# Shaping a minibinder for a Streptomyces LuxR regulator

A single tyrosine sits among the nonpolar residues of a late helix in the target, a LuxR family transcriptional regulator from an unclassified Streptomyces.

Target: MRREPSASTSGRLRGPLGIHDLTPRERQVLLLLGQAATNREISHSLGIAERTVKSHLTSVMGKLDVTTRTEAAIFSYVHHAALVHEEPDAAAS

Starting binder, 93 residues: SVSNLERAYNLIQQLRDRAFDKGYNISNPELWKKIKELEKLLKKGEPEKAEEYIKIAEEIIELFKKIGDKQLEKLAEMVLFFLEKAKEEAEQQ

Modelled complex:
Amino acid sequence: MRREPSASTSGRLRGPLGIHDLTPRERQVLLLLGQAATNREISHSLGIAERTVKSHLTSVMGKLDVTTRTEAAIFSYVHHAALVHEEPDAAAS
Amino acid sequence: SVSNLERAYNLIQQLRDRAFDKGYNISNPELWKKIKELEKLLKKGEPEKAEEYIKIAEEIIELFKKIGDKQLEKLAEMVLFFLEKAKEEAEQQ
């Protein structure tokens, strides 16, 4: 019987995108970022504080293994379809 | 509400910073000059000049294609996207 990878490893960076590790709120923040929304605009659109937007963005960048807001925005723009449709391959578990 | 031209302006500033980080200000002076030119024009943000902005953005994209920098090519495409939206808005008024 094949042994499963550890949950901490398999849960963070499955597949080429890492999208599957994002919470629903993190996904919403990332989507708006790819449309060049500011933190204030994201805050207003989602009804959350700007400090909460910043916290989500930090978590998103860690999960996507990117180091800048610009890289996260590019990721969102390039992978928009996968983010919107909750790609079925999220079950790469 | 942030206009489409303002979104393009914010993105071209990010493109400038990433191009500088990669040393394009030295290694590709033509590309660097075009990025700075578009940034300067977008700072004024005149919707009636959207066609001029689009032409410069398309030239920047082509230069990144020749270089093979897919990341910054995509960032330049994001700039173009919002310039095209700004043009569409101006034509609807």

All structures and binding changes here are computed predictions, not measurements. Each step mutates the incumbent, the best design so far, and is compared with it.

## N10R+L11F+Q14D

Q: The starting binder has no reliable pose, so these helix 1 residues have no assigned partners. Does N10R+L11F+Q14D bind more tightly?

A: Yes, far more tightly in the prediction, and it becomes the incumbent. Binder R10 forms a salt bridge with target E41 and a hydrogen bond to the A36 backbone. Binder F11 rests on target G34, A36 and A73, whose small size plausibly leaves room for a ring, while binder D14 hydrogen-bonds to target T70. The three mutations share the credit.

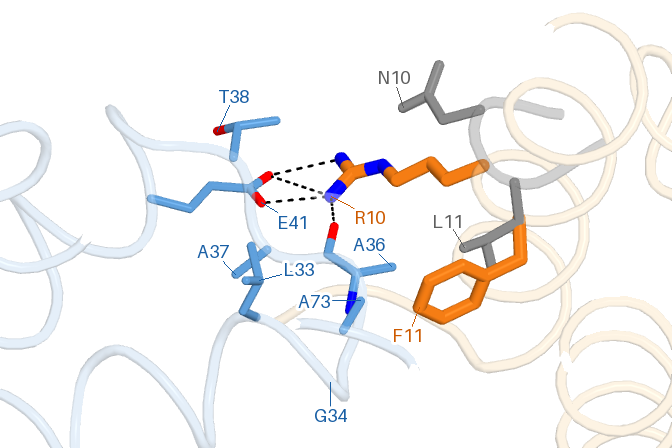
L11F and N10R with target G34, A36, E41 and A73, showing old side chains in gray, new ones in orange and target residues in blue. Throughout, dashed lines are the polar contacts of just the one model drawn; the discussion ignores those that don't recur across predictions.

## R7M+R18K+E77D

Q: Binder R7 hydrogen-bonds to the target Q35 backbone, binder R18 does so to target T70, and binder E77 grazes target Y77. Is R7M+R18K+E77D a better binder?

A: No, it is predicted to be far poorer, with no dependable pose. Methionine cannot donate arginine's hydrogen bond, which may contribute.

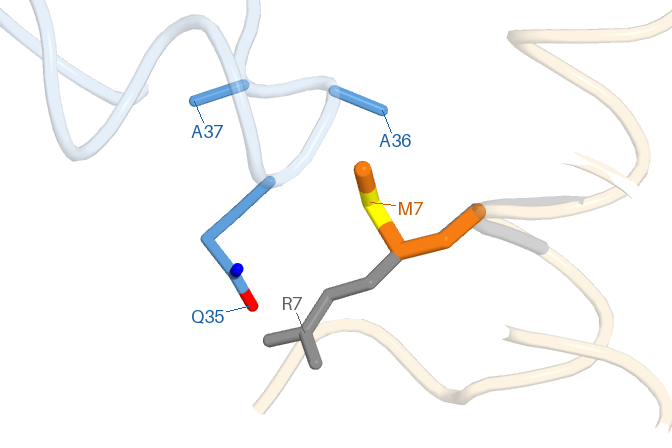
R7M with target Q35, A36 and A37.

## D14K+E77D+M78Q

Q: Binder D14 bonds to target T70, binder E77 skims target Y77, and binder M78 lies against target A73, I74 and Y77. Does D14K+E77D+M78Q favor complex formation?

A: It strongly disfavors it in the model, and the pose becomes uncertain. A polar amide probably suits that nonpolar patch badly, though the charge reversal at binder 14 could also matter.

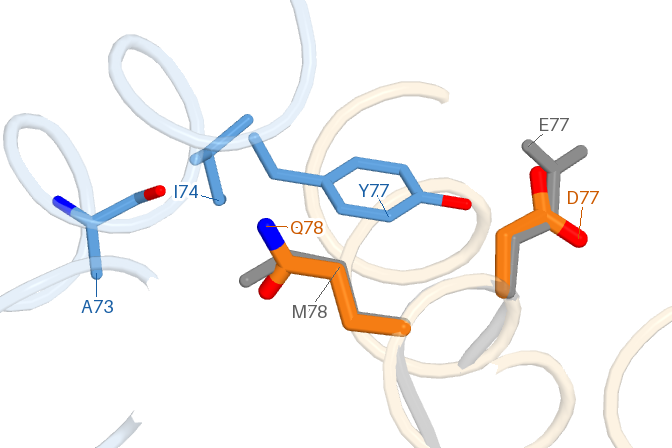
M78Q and E77D with target A73, I74 and Y77.

## R7Y+R10I+F11V+K74L

Q: Binder R7, R10 and F11 converge on target A36, while binder K74 lies along target I74, Y77 and V78. Does R7Y+R10I+F11V+K74L tighten binding?

A: No, predicted binding is weaker. The binder shifts, putting Y7, I10 and V11 on target Y77, and binder L74 on target A36, T70 and A73. These greasy contacts apparently fail to replace the arginines' polar bonds.

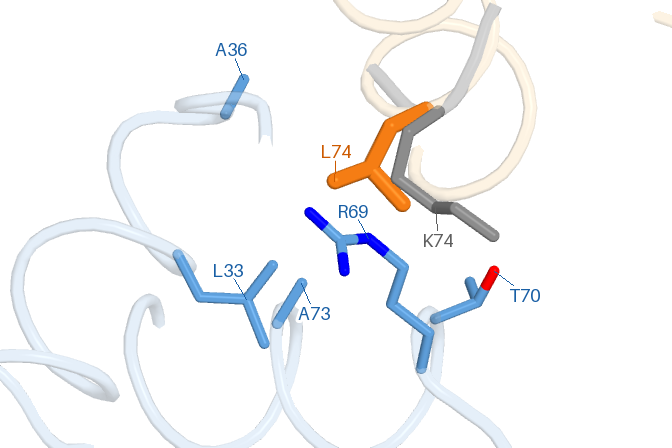
K74L with target A36, T70 and A73.

## R18Q+Q71M+L75F

Q: Binder R18 bonds to target T70. Binder Q71 brushes target E71 and I74, and binder L75 brushes target T70 and I74. Does R18Q+Q71M+L75F make a better binder?

A: No, a poorer one by prediction. Binder M71 settles against target E71, and binder F75 against target T70 and I74. Binder Q18 touches target T70 without the hydrogen bond. Extra contact is evidently insufficient, but the cause is unclear.

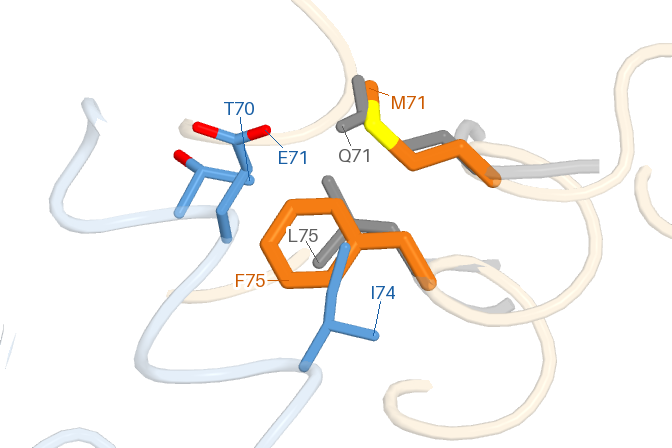
L75F and Q71M with target T70, E71 and I74.

## R18E+K74Y+M78A

Q: Binder R18 meets target T70, while binder K74 and M78 share target I74 and Y77. Is complex formation favored by R18E+K74Y+M78A?

A: It is heavily disfavored in the prediction, with no clear pose. Alanine likely leaves a gap where methionine reached, and tyrosine may fit less easily than flexible lysine.

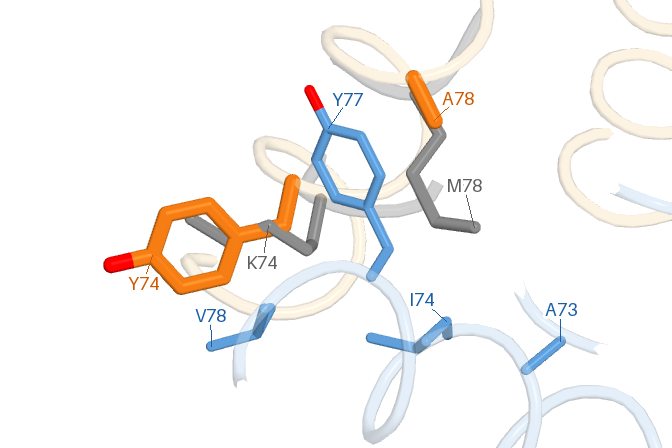
K74Y and M78A with target A73, I74, Y77 and V78.

## R7K+F11P+K74G

Q: Binder R7 and F11 flank target A36, and binder K74 contacts target I74, Y77 and V78. Does R7K+F11P+K74G bind more tightly?

A: No, expected binding is much weaker, and no pose is convincing. Proline and glycine both tend to destabilize helices, and here they also remove substantial packing surface.

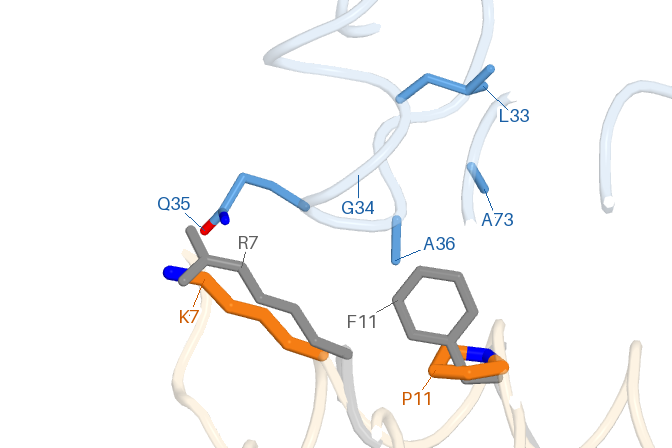
F11P and R7K with target G34, Q35, A36 and A73.

## R7Q+R18A+F81Y

Q: Binder R7 bonds to the target Q35 backbone, binder R18 bonds to target T70, and binder F81 leans on target Y77. Is R7Q+R18A+F81Y the better binder?

A: No, it is modelled as far poorer. Binder Q7 and Y81 preserve their predecessors' contacts, but A18 no longer reaches the target. That loss is a plausible cause, as is removing two positive charges.

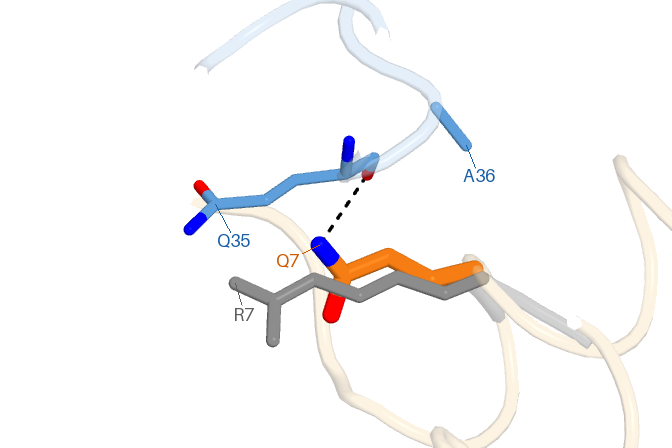
R7Q with target Q35 and A36.

## R18E+A50I+Q71R+E88A

Q: Binder R18 bonds to target T70, binder Q71 grazes target E71 and I74, and binder A50 and E88 have no lasting target contact. Does R18E+A50I+Q71R+E88A favor the complex?

A: Yes, the prediction favors it, and it becomes the incumbent. Binder E18 rests on target T70 without a hydrogen bond, so that bond appears dispensable. Binder R71 meets target E71, where opposite charges may help, although no salt bridge appears. Binder I50 and A88 remain clear of the target. No mutation's share is isolated.

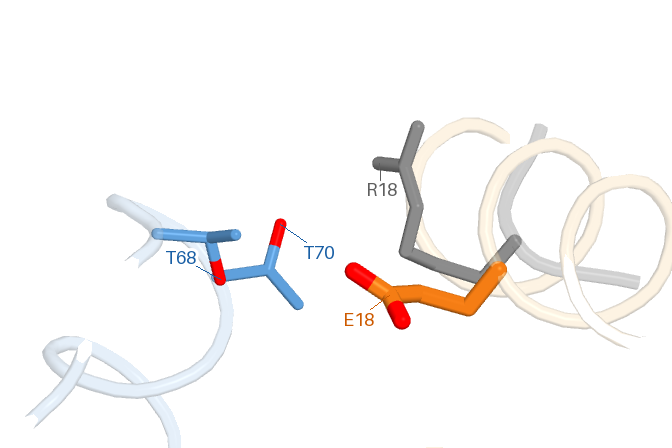
R18E with target T68 and T70.

## V2P+F11L+I26K+K74H

Q: Binder V2 brushes target E41, binder F11 covers target G34, Q35, A36 and A73, binder I26 makes no steady contact, and binder K74 spans target I74, Y77 and V78. Does V2P+F11L+I26K+K74H tighten binding?

A: No, computed binding is far weaker. In a changed pose, binder L11 lands on target Y77 and binder H74 on target T38 and R69, while binder P2 and K26 have no steady partners. Replacing F11 and K74 together probably loosens both helices' hold.

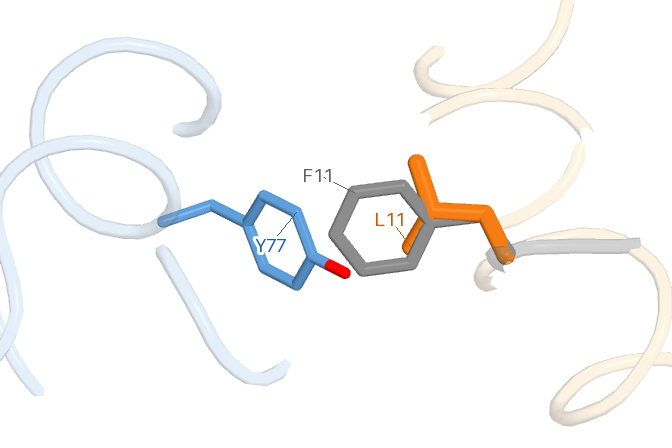
F11L with target Y77.

## V2H+F11M+E18Q

Q: Binder V2 skims target E41, binder F11 covers the patch around target G34, and binder E18 touches target T70. Is V2H+F11M+E18Q a better binder?

A: No, it is predicted to be much poorer and lacks a reliable pose. Methionine is nonpolar too, but may not substitute for a broad, rigid ring.

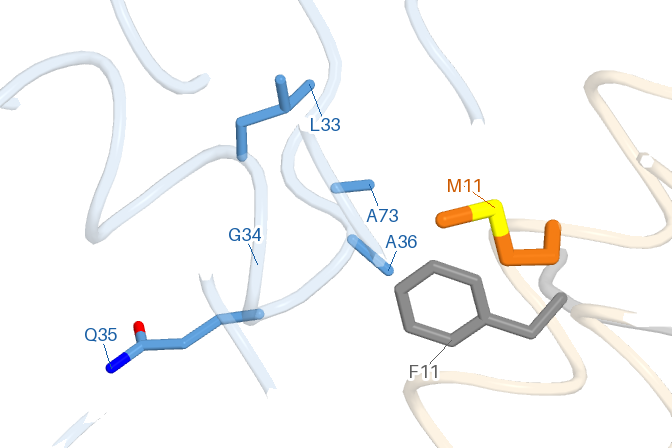
F11M with target G34, Q35, A36 and A73.

## R10S+E18M+R71K+K74R

Q: Binder R10 bonds to target A36 and E41. Binder E18, R71 and K74 touch target T70, E71 and the I74 patch, respectively. Does R10S+E18M+R71K+K74R favor complex formation?

A: The model strongly disfavors it and finds no firm pose. The lysine and arginine swaps conserve charge, whereas serine cannot form the salt bridge, making R10S a likely contributor.

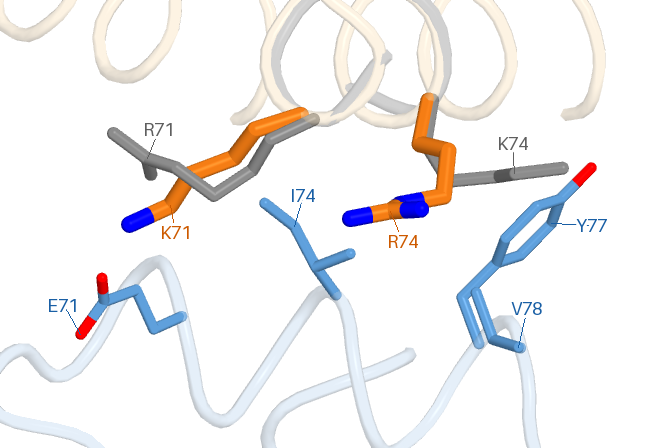
K74R and R71K with target E71, I74, Y77 and V78.

## R10Q+E77N+M78F+F82Y

Q: Binder R10 pairs with target E41, binder E77 grazes target Y77, binder M78 covers target A73, I74 and Y77, and binder F82 meets target Q35. Does R10Q+E77N+M78F+F82Y bind more tightly?

A: No, predicted binding is far weaker, with an unresolved pose. Glutamine lacks arginine's charge, and phenylalanine may crowd the space methionine occupies.

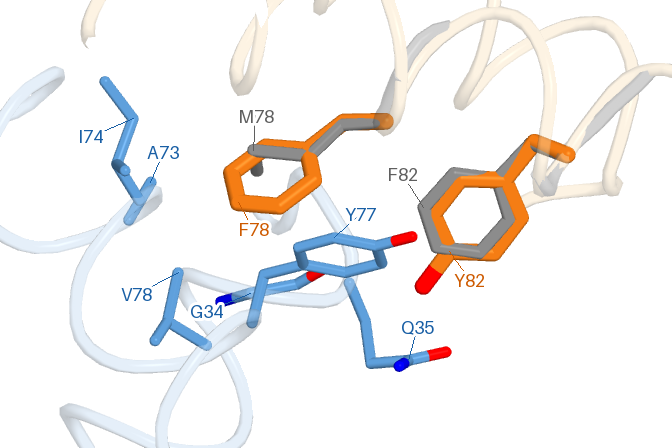
M78F and F82Y with target Q35, A73, I74 and Y77.

## V2R+R10W+L75V

Q: Binder V2 and R10 reach target E41, and binder L75 rests on target T70 and I74. Is R10W, combined with V2R and L75V, a better binder?

A: No, a far poorer one in the model, without a trustworthy pose. Tryptophan cannot make the salt bridge, and an arginine at binder 2 apparently does not compensate.

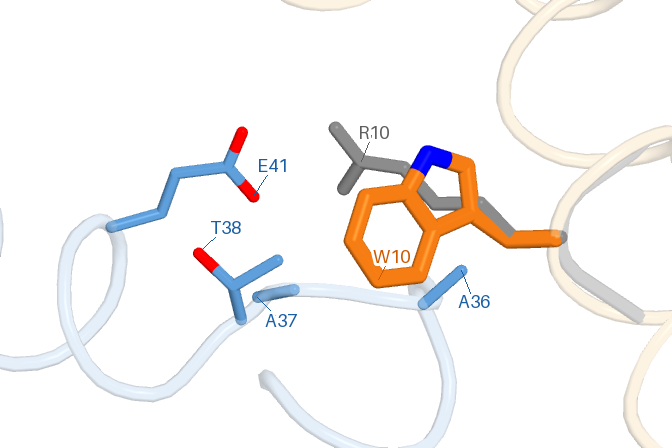
R10W with target A36, A37, T38 and E41.

## R10M+E77M+F81Y

Q: Binder R10 bonds to target A36 and E41, while binder F81 and, faintly, E77 touch target Y77. Is the complex favored by R10M+E77M+F81Y?

A: It is predicted to be strongly disfavored, and the pose is uncertain. Methionine offers length without charge or hydrogen-bond donors, again suggesting that arginine's tip matters.

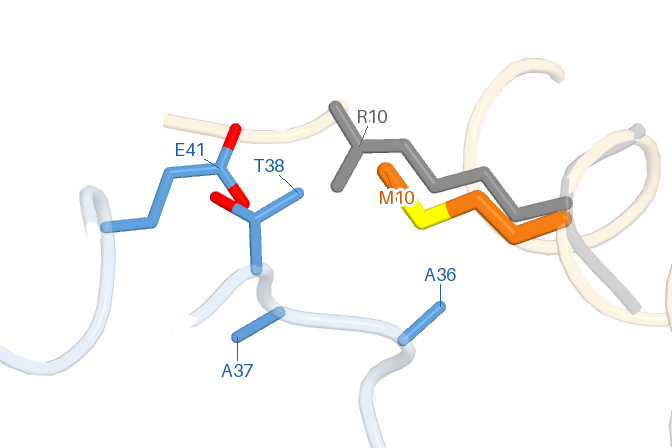
R10M with target A36, A37, T38 and E41.

## V2P+I26K+E77K+L83V

Q: Binder V2 and E77 just reach target E41 and Y77, respectively, and binder I26 and L83 have no steady target contact. Does V2P+I26K+E77K+L83V tighten binding?

A: No, predicted binding is essentially unchanged, so the incumbent stays. Binder P2 and K77 keep the same faint contacts, and binder K26 and V83 gain none. These peripheral positions seem tolerant, even of a charge reversal.

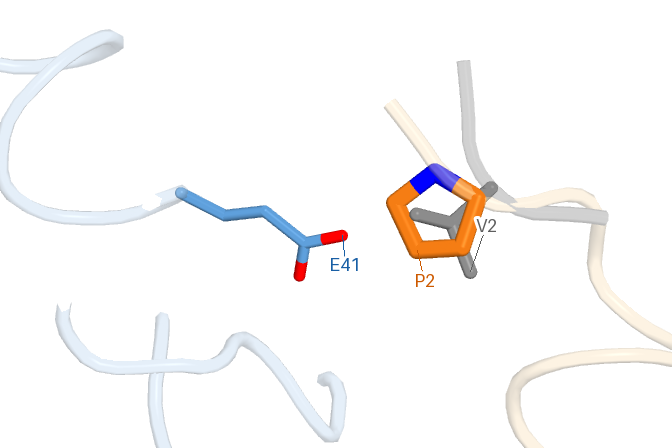
V2P with target E41.

## V2P+N25H+W32Y

Q: Binder V2 grazes target E41, while binder N25 and W32 make no lasting target contact. Is V2P+N25H+W32Y a better binder?

A: Yes, it is predicted to be better and becomes the incumbent. Binder P2 now sits against target E41, while binder H25 and Y32 stay out of contact. V2P brought no gain in the previous combination, so contacts alone do not explain this result.

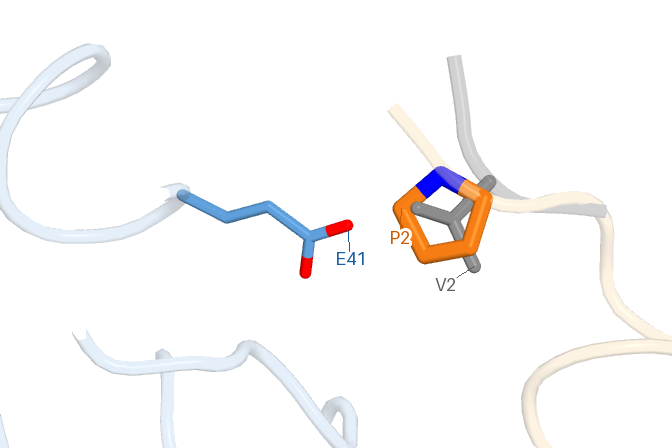
V2P with target E41.

## The resulting design

The best design carries V2P+N10R+L11F+Q14D+R18E+N25H+W32Y+A50I+Q71R+E88A. It has a confidently modelled interface and is predicted to bind far better than the start.

Sequence: SPSNLERAYRFIQDLRDEAFDKGYHISNPELYKKIKELEKLLKKGEPEKIEEYIKIAEEIIELFKKIGDKRLEKLAEMVLFFLEKAKAEAEQQ

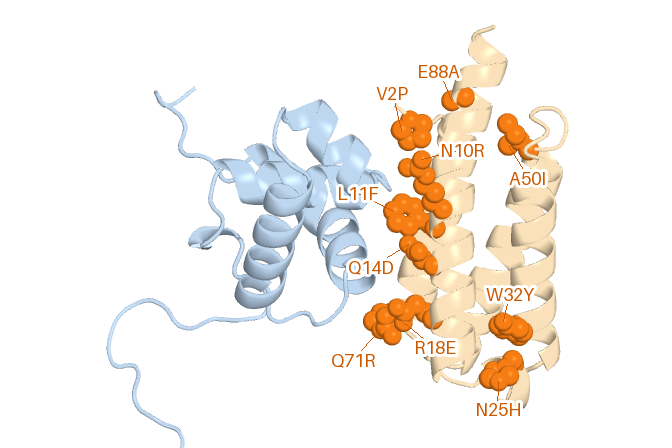
The whole final complex, with the target pale blue, the binder pale orange and side chains that differ from the start as orange spheres.

## What this target wants

The predictions favor two binder helices working together. On helix 1, they favor arginine at 10 to reach target E41 and the A36 backbone, phenylalanine at 11 over target G34, Q35, A36 and A73, and a hydrogen-bonding side chain at 7 for target Q35. Binder 18 seems to need enough length to touch target T70, but no positive charge.

On helix 4, they favor the long, flexible K74 and M78 across target I74 and Y77. Binder L75 adds packing on target T70 and I74, binder F81 on target Y77, and binder F82 on target Q35.

The predictions argue against removing the charge at binder 10, losing the ring at 11, replacing K74 or M78, and putting proline or glycine in the contact helices. Because every step combines mutations, these preferences remain inferences.